Researcher: The target is a DUF2188 domain-containing protein from Phyllobacterium.

Target sequence: MTDSTTMIAVVAFDKDDAGVLFPAGEPQRFESEDQAVDAAKELASKHDGVIAWSRQAGPDEKSPPTILYKAGEAIDME

Starting minibinder: HLSKKEVKRIAKKAEKKARKALKKYAKNAKEKPRSIRNKLFFLLSLFLRIEDGVSKKEAEKIAEKVVDKVLN

Modeller: All structures and outcomes here come from comparing computed predictions, not from measurements.

Researcher: What do the binder replacements Y25L and I50L do together?

Modeller: The variant ties with the starting design in silico, so neither is kept. On helix 1, L25 rests against target V20, as the tyrosine does. On helix 2, L50 retains target W53 but trades M77 for I51 and I75, and the binder shifts. Both positions stay hydrophobic, which may explain the tolerance.

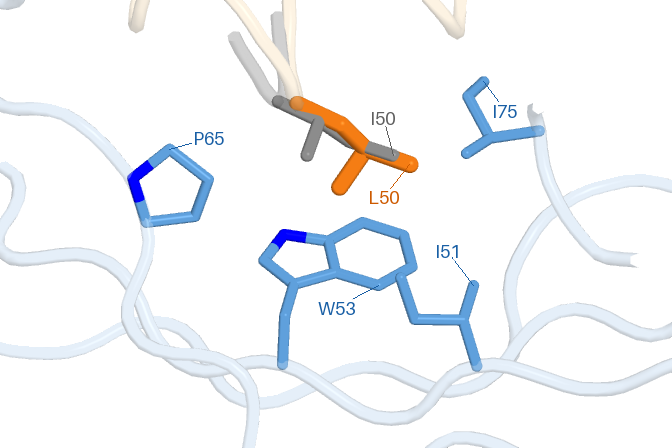
I50L near target I51, W53, P65 and I75, with the old binder overlaid on the new pose (old side chain gray, new orange, target residues blue). These views use one predicted model apiece and draw its polar contacts as dashes; the text counts only contacts that most of the models share.

Researcher: What about K56Y, on helix 3?

Modeller: It underperforms the starting design in silico and is dropped. The lysine forms a salt bridge with target E26, whereas the tyrosine variant cannot be placed reliably. Losing the positive charge is a likely cause.

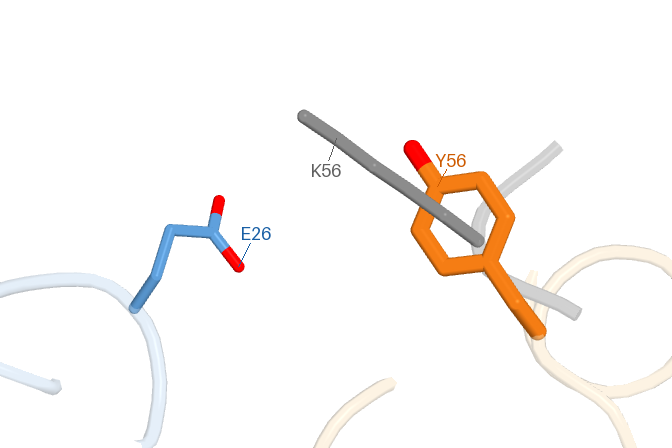
Binder K56Y beside target E26.

Researcher: And K39F, on helix 2?

Modeller: This also underperforms in silico, so the start remains the working design. Binder K39 lies against target D16 and pairs with its charge. Phenylalanine cannot form that salt bridge, and no dependable arrangement of the complex emerges.

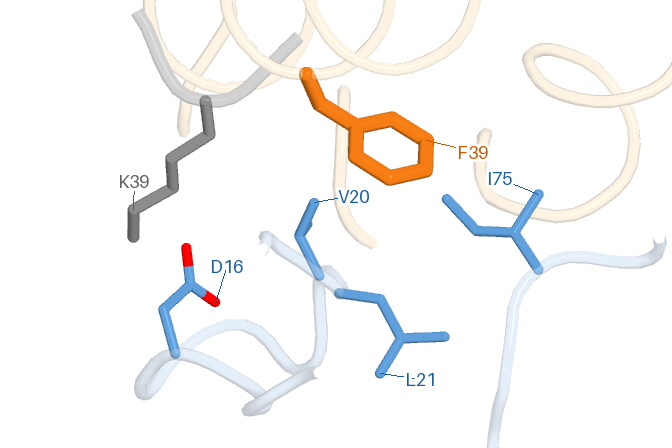
Binder K39F with target D16, V20, L21 and I75.

Researcher: How does F42M fare on the same helix?

Modeller: It outperforms the start in silico and becomes the working design. Phenylalanine only grazes target P23, while methionine settles against it, perhaps helped by its flexibility. Binder E51 also gains contact with target M77 but loses a backbone hydrogen bond to target R55.

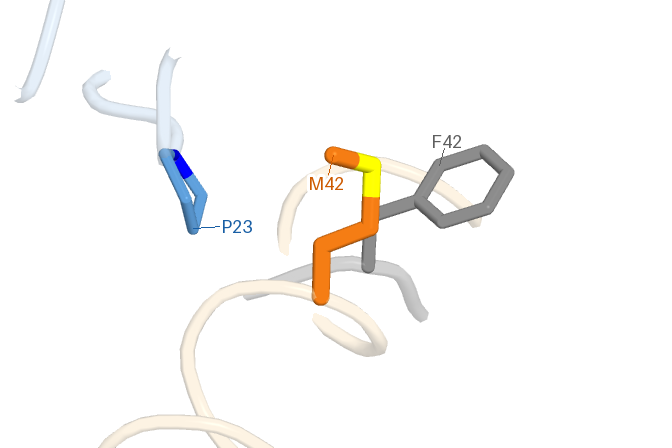
Binder F42M beside target P23.

Researcher: What happens with D52F, at the end of helix 2?

Modeller: In silico it outperforms the working design, and it is carried forward. The aspartate hardly reaches target R55. Phenylalanine lies against target E61, and its backbone hydrogen-bonds to that of target D60. Binder L2 gains target P59, and binder R9 forms a salt bridge with E61, though binder E6 loses its bridge to target K62. Removing a negative charge near this acidic loop plausibly helps.

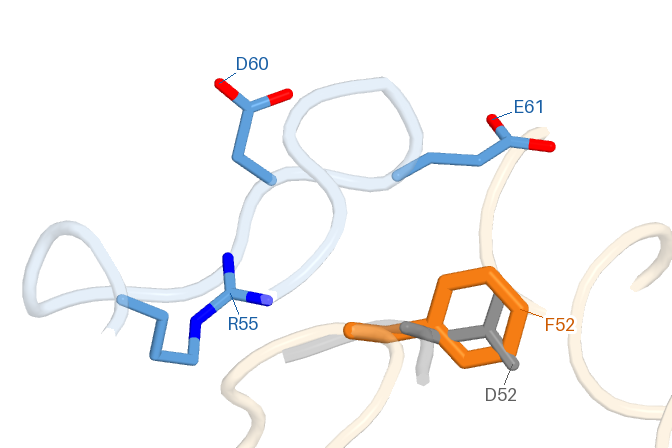
Binder D52F with target R55, D60 and E61.

Researcher: And N28Y, on helix 1?

Modeller: The variant comes out about level in silico, so N28 stays. Asparagine hydrogen-bonds to the backbone of target A18; tyrosine instead bonds to target D16 and covers A18 and V20. Losses elsewhere, including binder R9's bridge to target E61, may offset those gains.

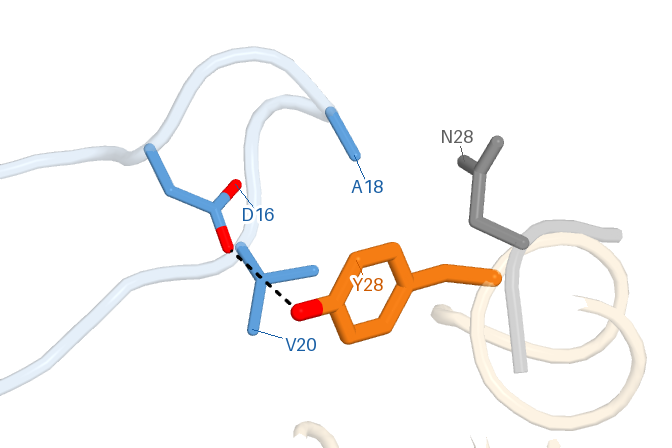
Binder N28Y with target D16, A18 and V20.

Researcher: What about Y25E with G53S, in the loop after helix 2?

Modeller: The pair underperforms by a wide margin in silico and is discarded. Binder Y25 contacts target V20 and hydrogen-bonds to the backbone of L21. In the shifted complex, E25 meets target F22 but brings a negative charge near D16. Binder S53 adds a hydrogen bond to target R55, which glycine only brushes. Charge repulsion or lost loop flexibility could be responsible.

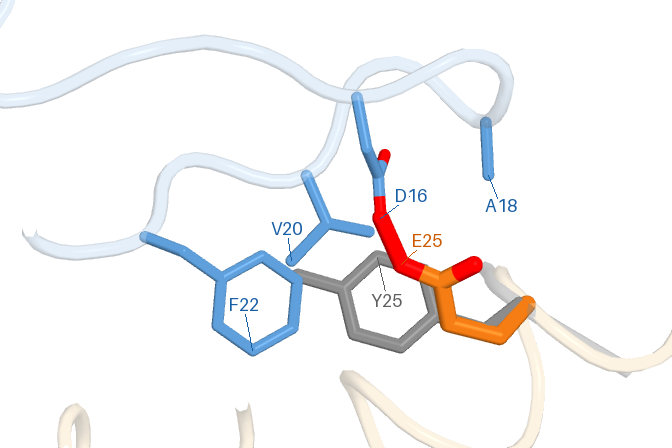
Y25E with target D16, A18, V20 and F22, the old binder overlaid on the new pose.

Researcher: How does R49Y do, on helix 2?

Modeller: It heavily underperforms in silico, and R49 stays. Both side chains touch target P27, but only arginine forms a salt bridge with target E26, suggesting that packing alone is insufficient. Binder L2 and R9 also lose their contacts with target P59 and E61.

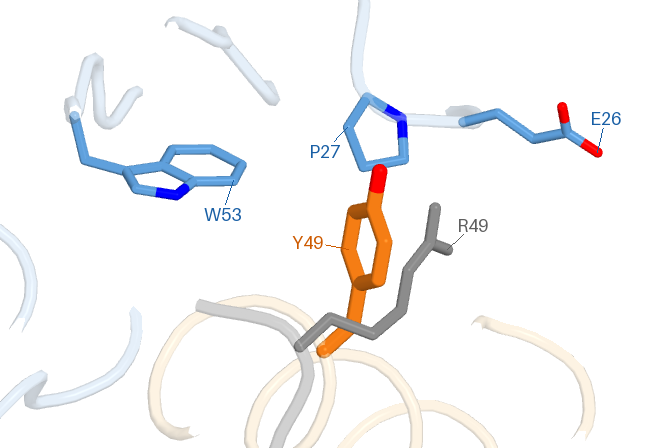
Binder R49Y with target E26, P27 and W53.

Researcher: What does M42Y change?

Modeller: It roughly matches the working design in silico, which keeps M42. Methionine by now touches target F22 and P23. Tyrosine retains only P23, while binder K13 gains a salt bridge to target E61. An aromatic ring is therefore tolerated here, and the contacts leave it unclear why phenylalanine fares less well.

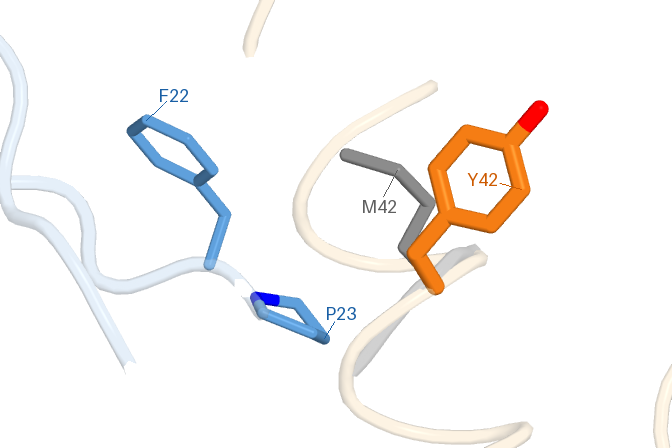
Binder M42Y with target F22 and P23.

Researcher: And E6D and R9P on helix 1, combined with I50E?

Modeller: This variant falls far short in silico and is dropped, with no trustworthy placement on the target. In the working design, E6 sits near the like charge of target E61, while R9 pairs with it. Binder I50 nestles among target W53, P65 and M77 and makes a backbone hydrogen bond to R55. Proline may disrupt the helix, and glutamate may be costly in that hydrophobic patch, but no replacement is isolated.

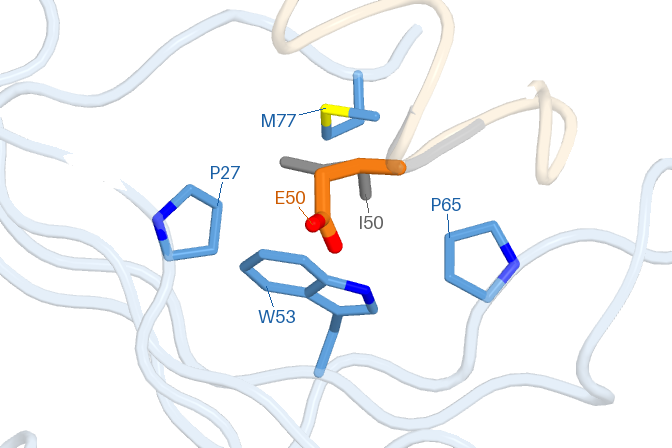
I50E with target P27, W53, P65 and M77, the variant overlaid on the earlier design's pose.

Researcher: What comes of L2V, L46S and F52Y together?

Modeller: They underperform in silico, and none is kept. On helix 2, L46 spans target V11, F13, P23 and P27; the small, polar serine reaches only P23. Near the binder's N-terminus, V2 loses target P59, and binder Y52 leaves target D60 and E61 for E78 as the binder moves. Reduced hydrophobic contact may matter, though the blame cannot be divided.

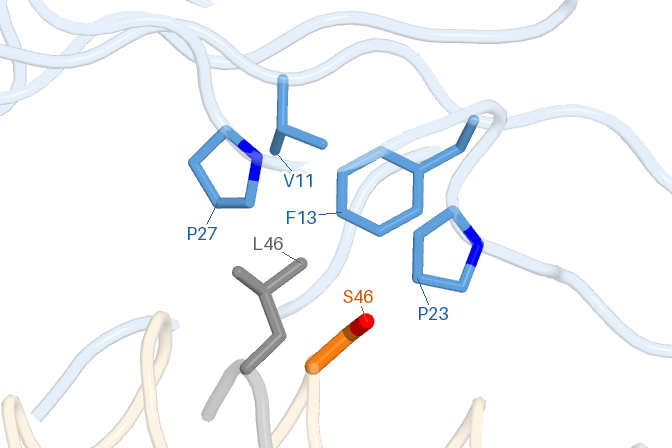
Binder L46S with target V11, F13, P23 and P27.

Researcher: How about K32R, in a loop, with F47W on helix 2?

Modeller: Together they outperform the working design in silico, and both are adopted. Neither lysine nor arginine at binder position 32 holds a consistent contact here. Tryptophan covers target I75 and M77, as phenylalanine does, possibly more fully. Binder K13 gains a bridge to target E61, and binder L43 gains target F22 and P23. Either replacement could contribute.

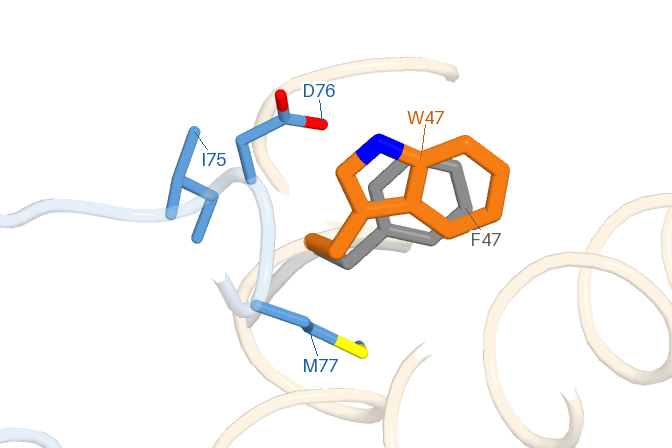
Binder F47W with target I75, D76 and M77.

Researcher: What does R49I do?

Modeller: In silico it underperforms severely and is set aside. Arginine pairs with target E26 and leans on P27, whereas with isoleucine the binder's position becomes uncertain. As with tyrosine, the missing charge is the likely explanation.

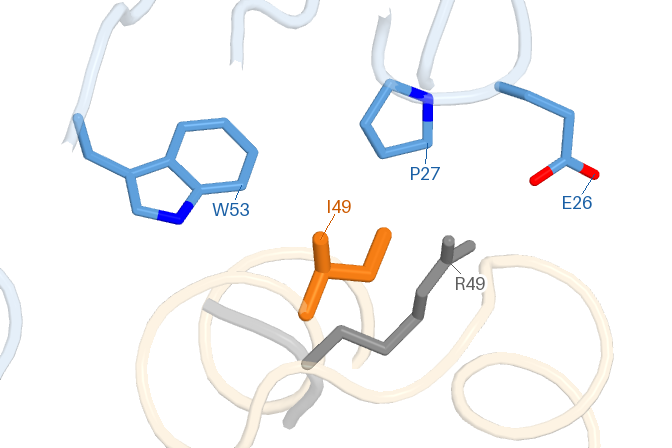
Binder R49I with target E26, P27 and W53.

Researcher: And K39L?

Modeller: It underperforms greatly in silico, so K39 stays. Leucine preserves the lysine's contacts with target V20 and F22 but loses D16 and the salt bridge. Binder Y25 also loses its hydrogen bond to target L21. Alongside K39F, this suggests that hydrophobic contact cannot substitute for the charge.

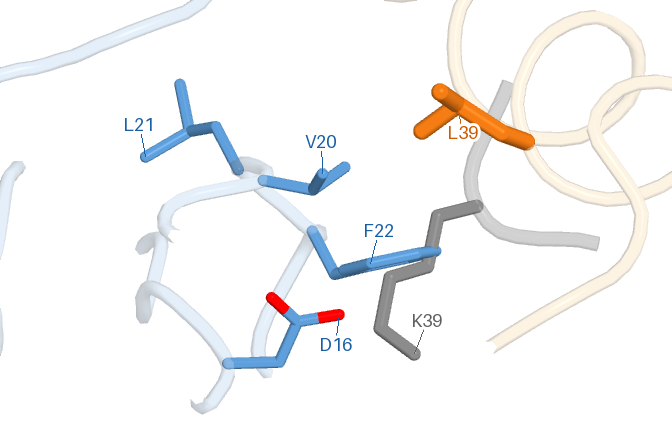
Binder K39L with target D16, V20, L21 and F22.

Researcher: What happens with G53Y?

Modeller: The variant underperforms by a large margin in silico, and glycine is retained. Glycine skims target R55, G58 and P59. Tyrosine reaches target M7 and A57, while binder L2 and R9 let go of target P59 and E61. This binder loop may need glycine's small size or backbone freedom, which would also fit the variant containing G53S.

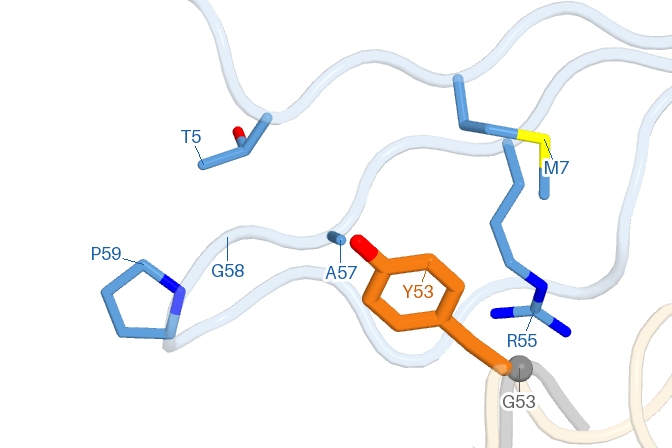
Binder G53Y with target T5, M7, R55, A57, G58 and P59.

Researcher: What about A21I and N28V on helix 1, with E51K on helix 2?

Modeller: The combination outperforms the working design in silico and is kept. Binder position 21 has no stable target contact either way. V28 rests on target A18 and V20, where asparagine now only grazes A18. Binder K51 keeps the backbone hydrogen bond to target R55 and adds M77. Extra packing and a more positive charge facing an acidic target may help, but the individual effects are unresolved.

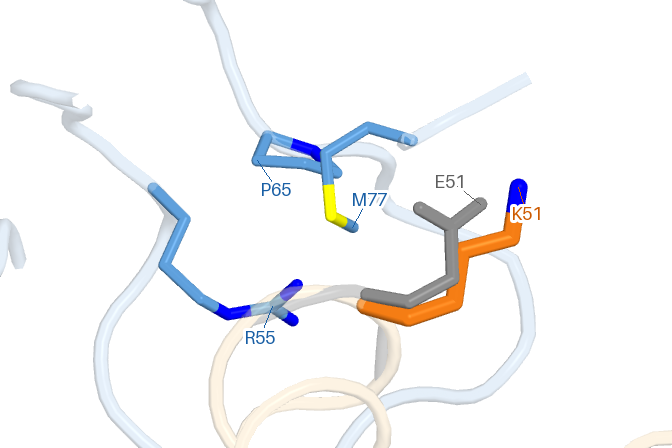
Binder E51K with target R55, P65 and M77.

Researcher: Which design ranks highest overall?

Modeller: That last variant, which far outperforms the start in silico and has a confidently predicted interface. It carries A21I, N28V, K32R, F42M, F47W, E51K and D52F.

Final sequence: HLSKKEVKRIAKKAEKKARKILKKYAKVAKERPRSIRNKLFMLLSLWLRIKFGVSKKEAEKIAEKVVDKVLN

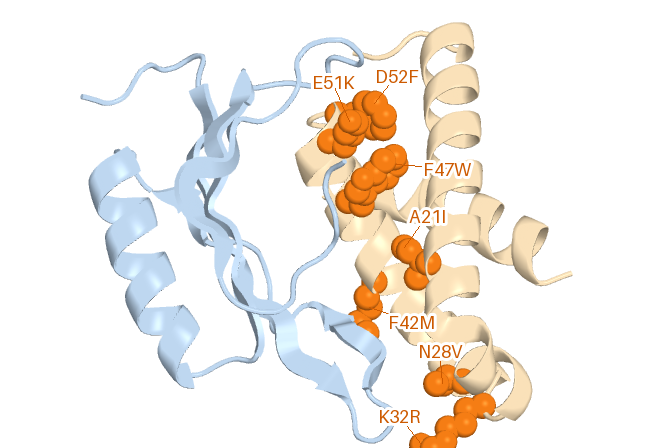
The whole final complex, with the target pale blue, the binder pale orange and side chains that differ from the start as orange spheres.

Researcher: What does this target want from a binder?

Modeller: The predictions favor a hydrophobic face on helix 2. Binder M42, L43 and L46 cover the target patch around F13, F22 and P23, binder W47 covers target I75 and M77, and binder I50 meets target W53. Tyrosine at 42 and leucine at 50 appear tolerable. At the edges, the best design sets Y25 and V28 against target V20, and F52 against target E61.

Around that face, the predictions favor positive side chains: binder K39 for target D16, and binder R49 and K56 for target E26. They argue against replacing those charges with hydrophobic or aromatic groups, or putting bulk at binder G53. Less certainly, since these changes come in combinations, they disfavor acidic residues at binder positions 25 and 50, serine at 46 and proline within helix 1.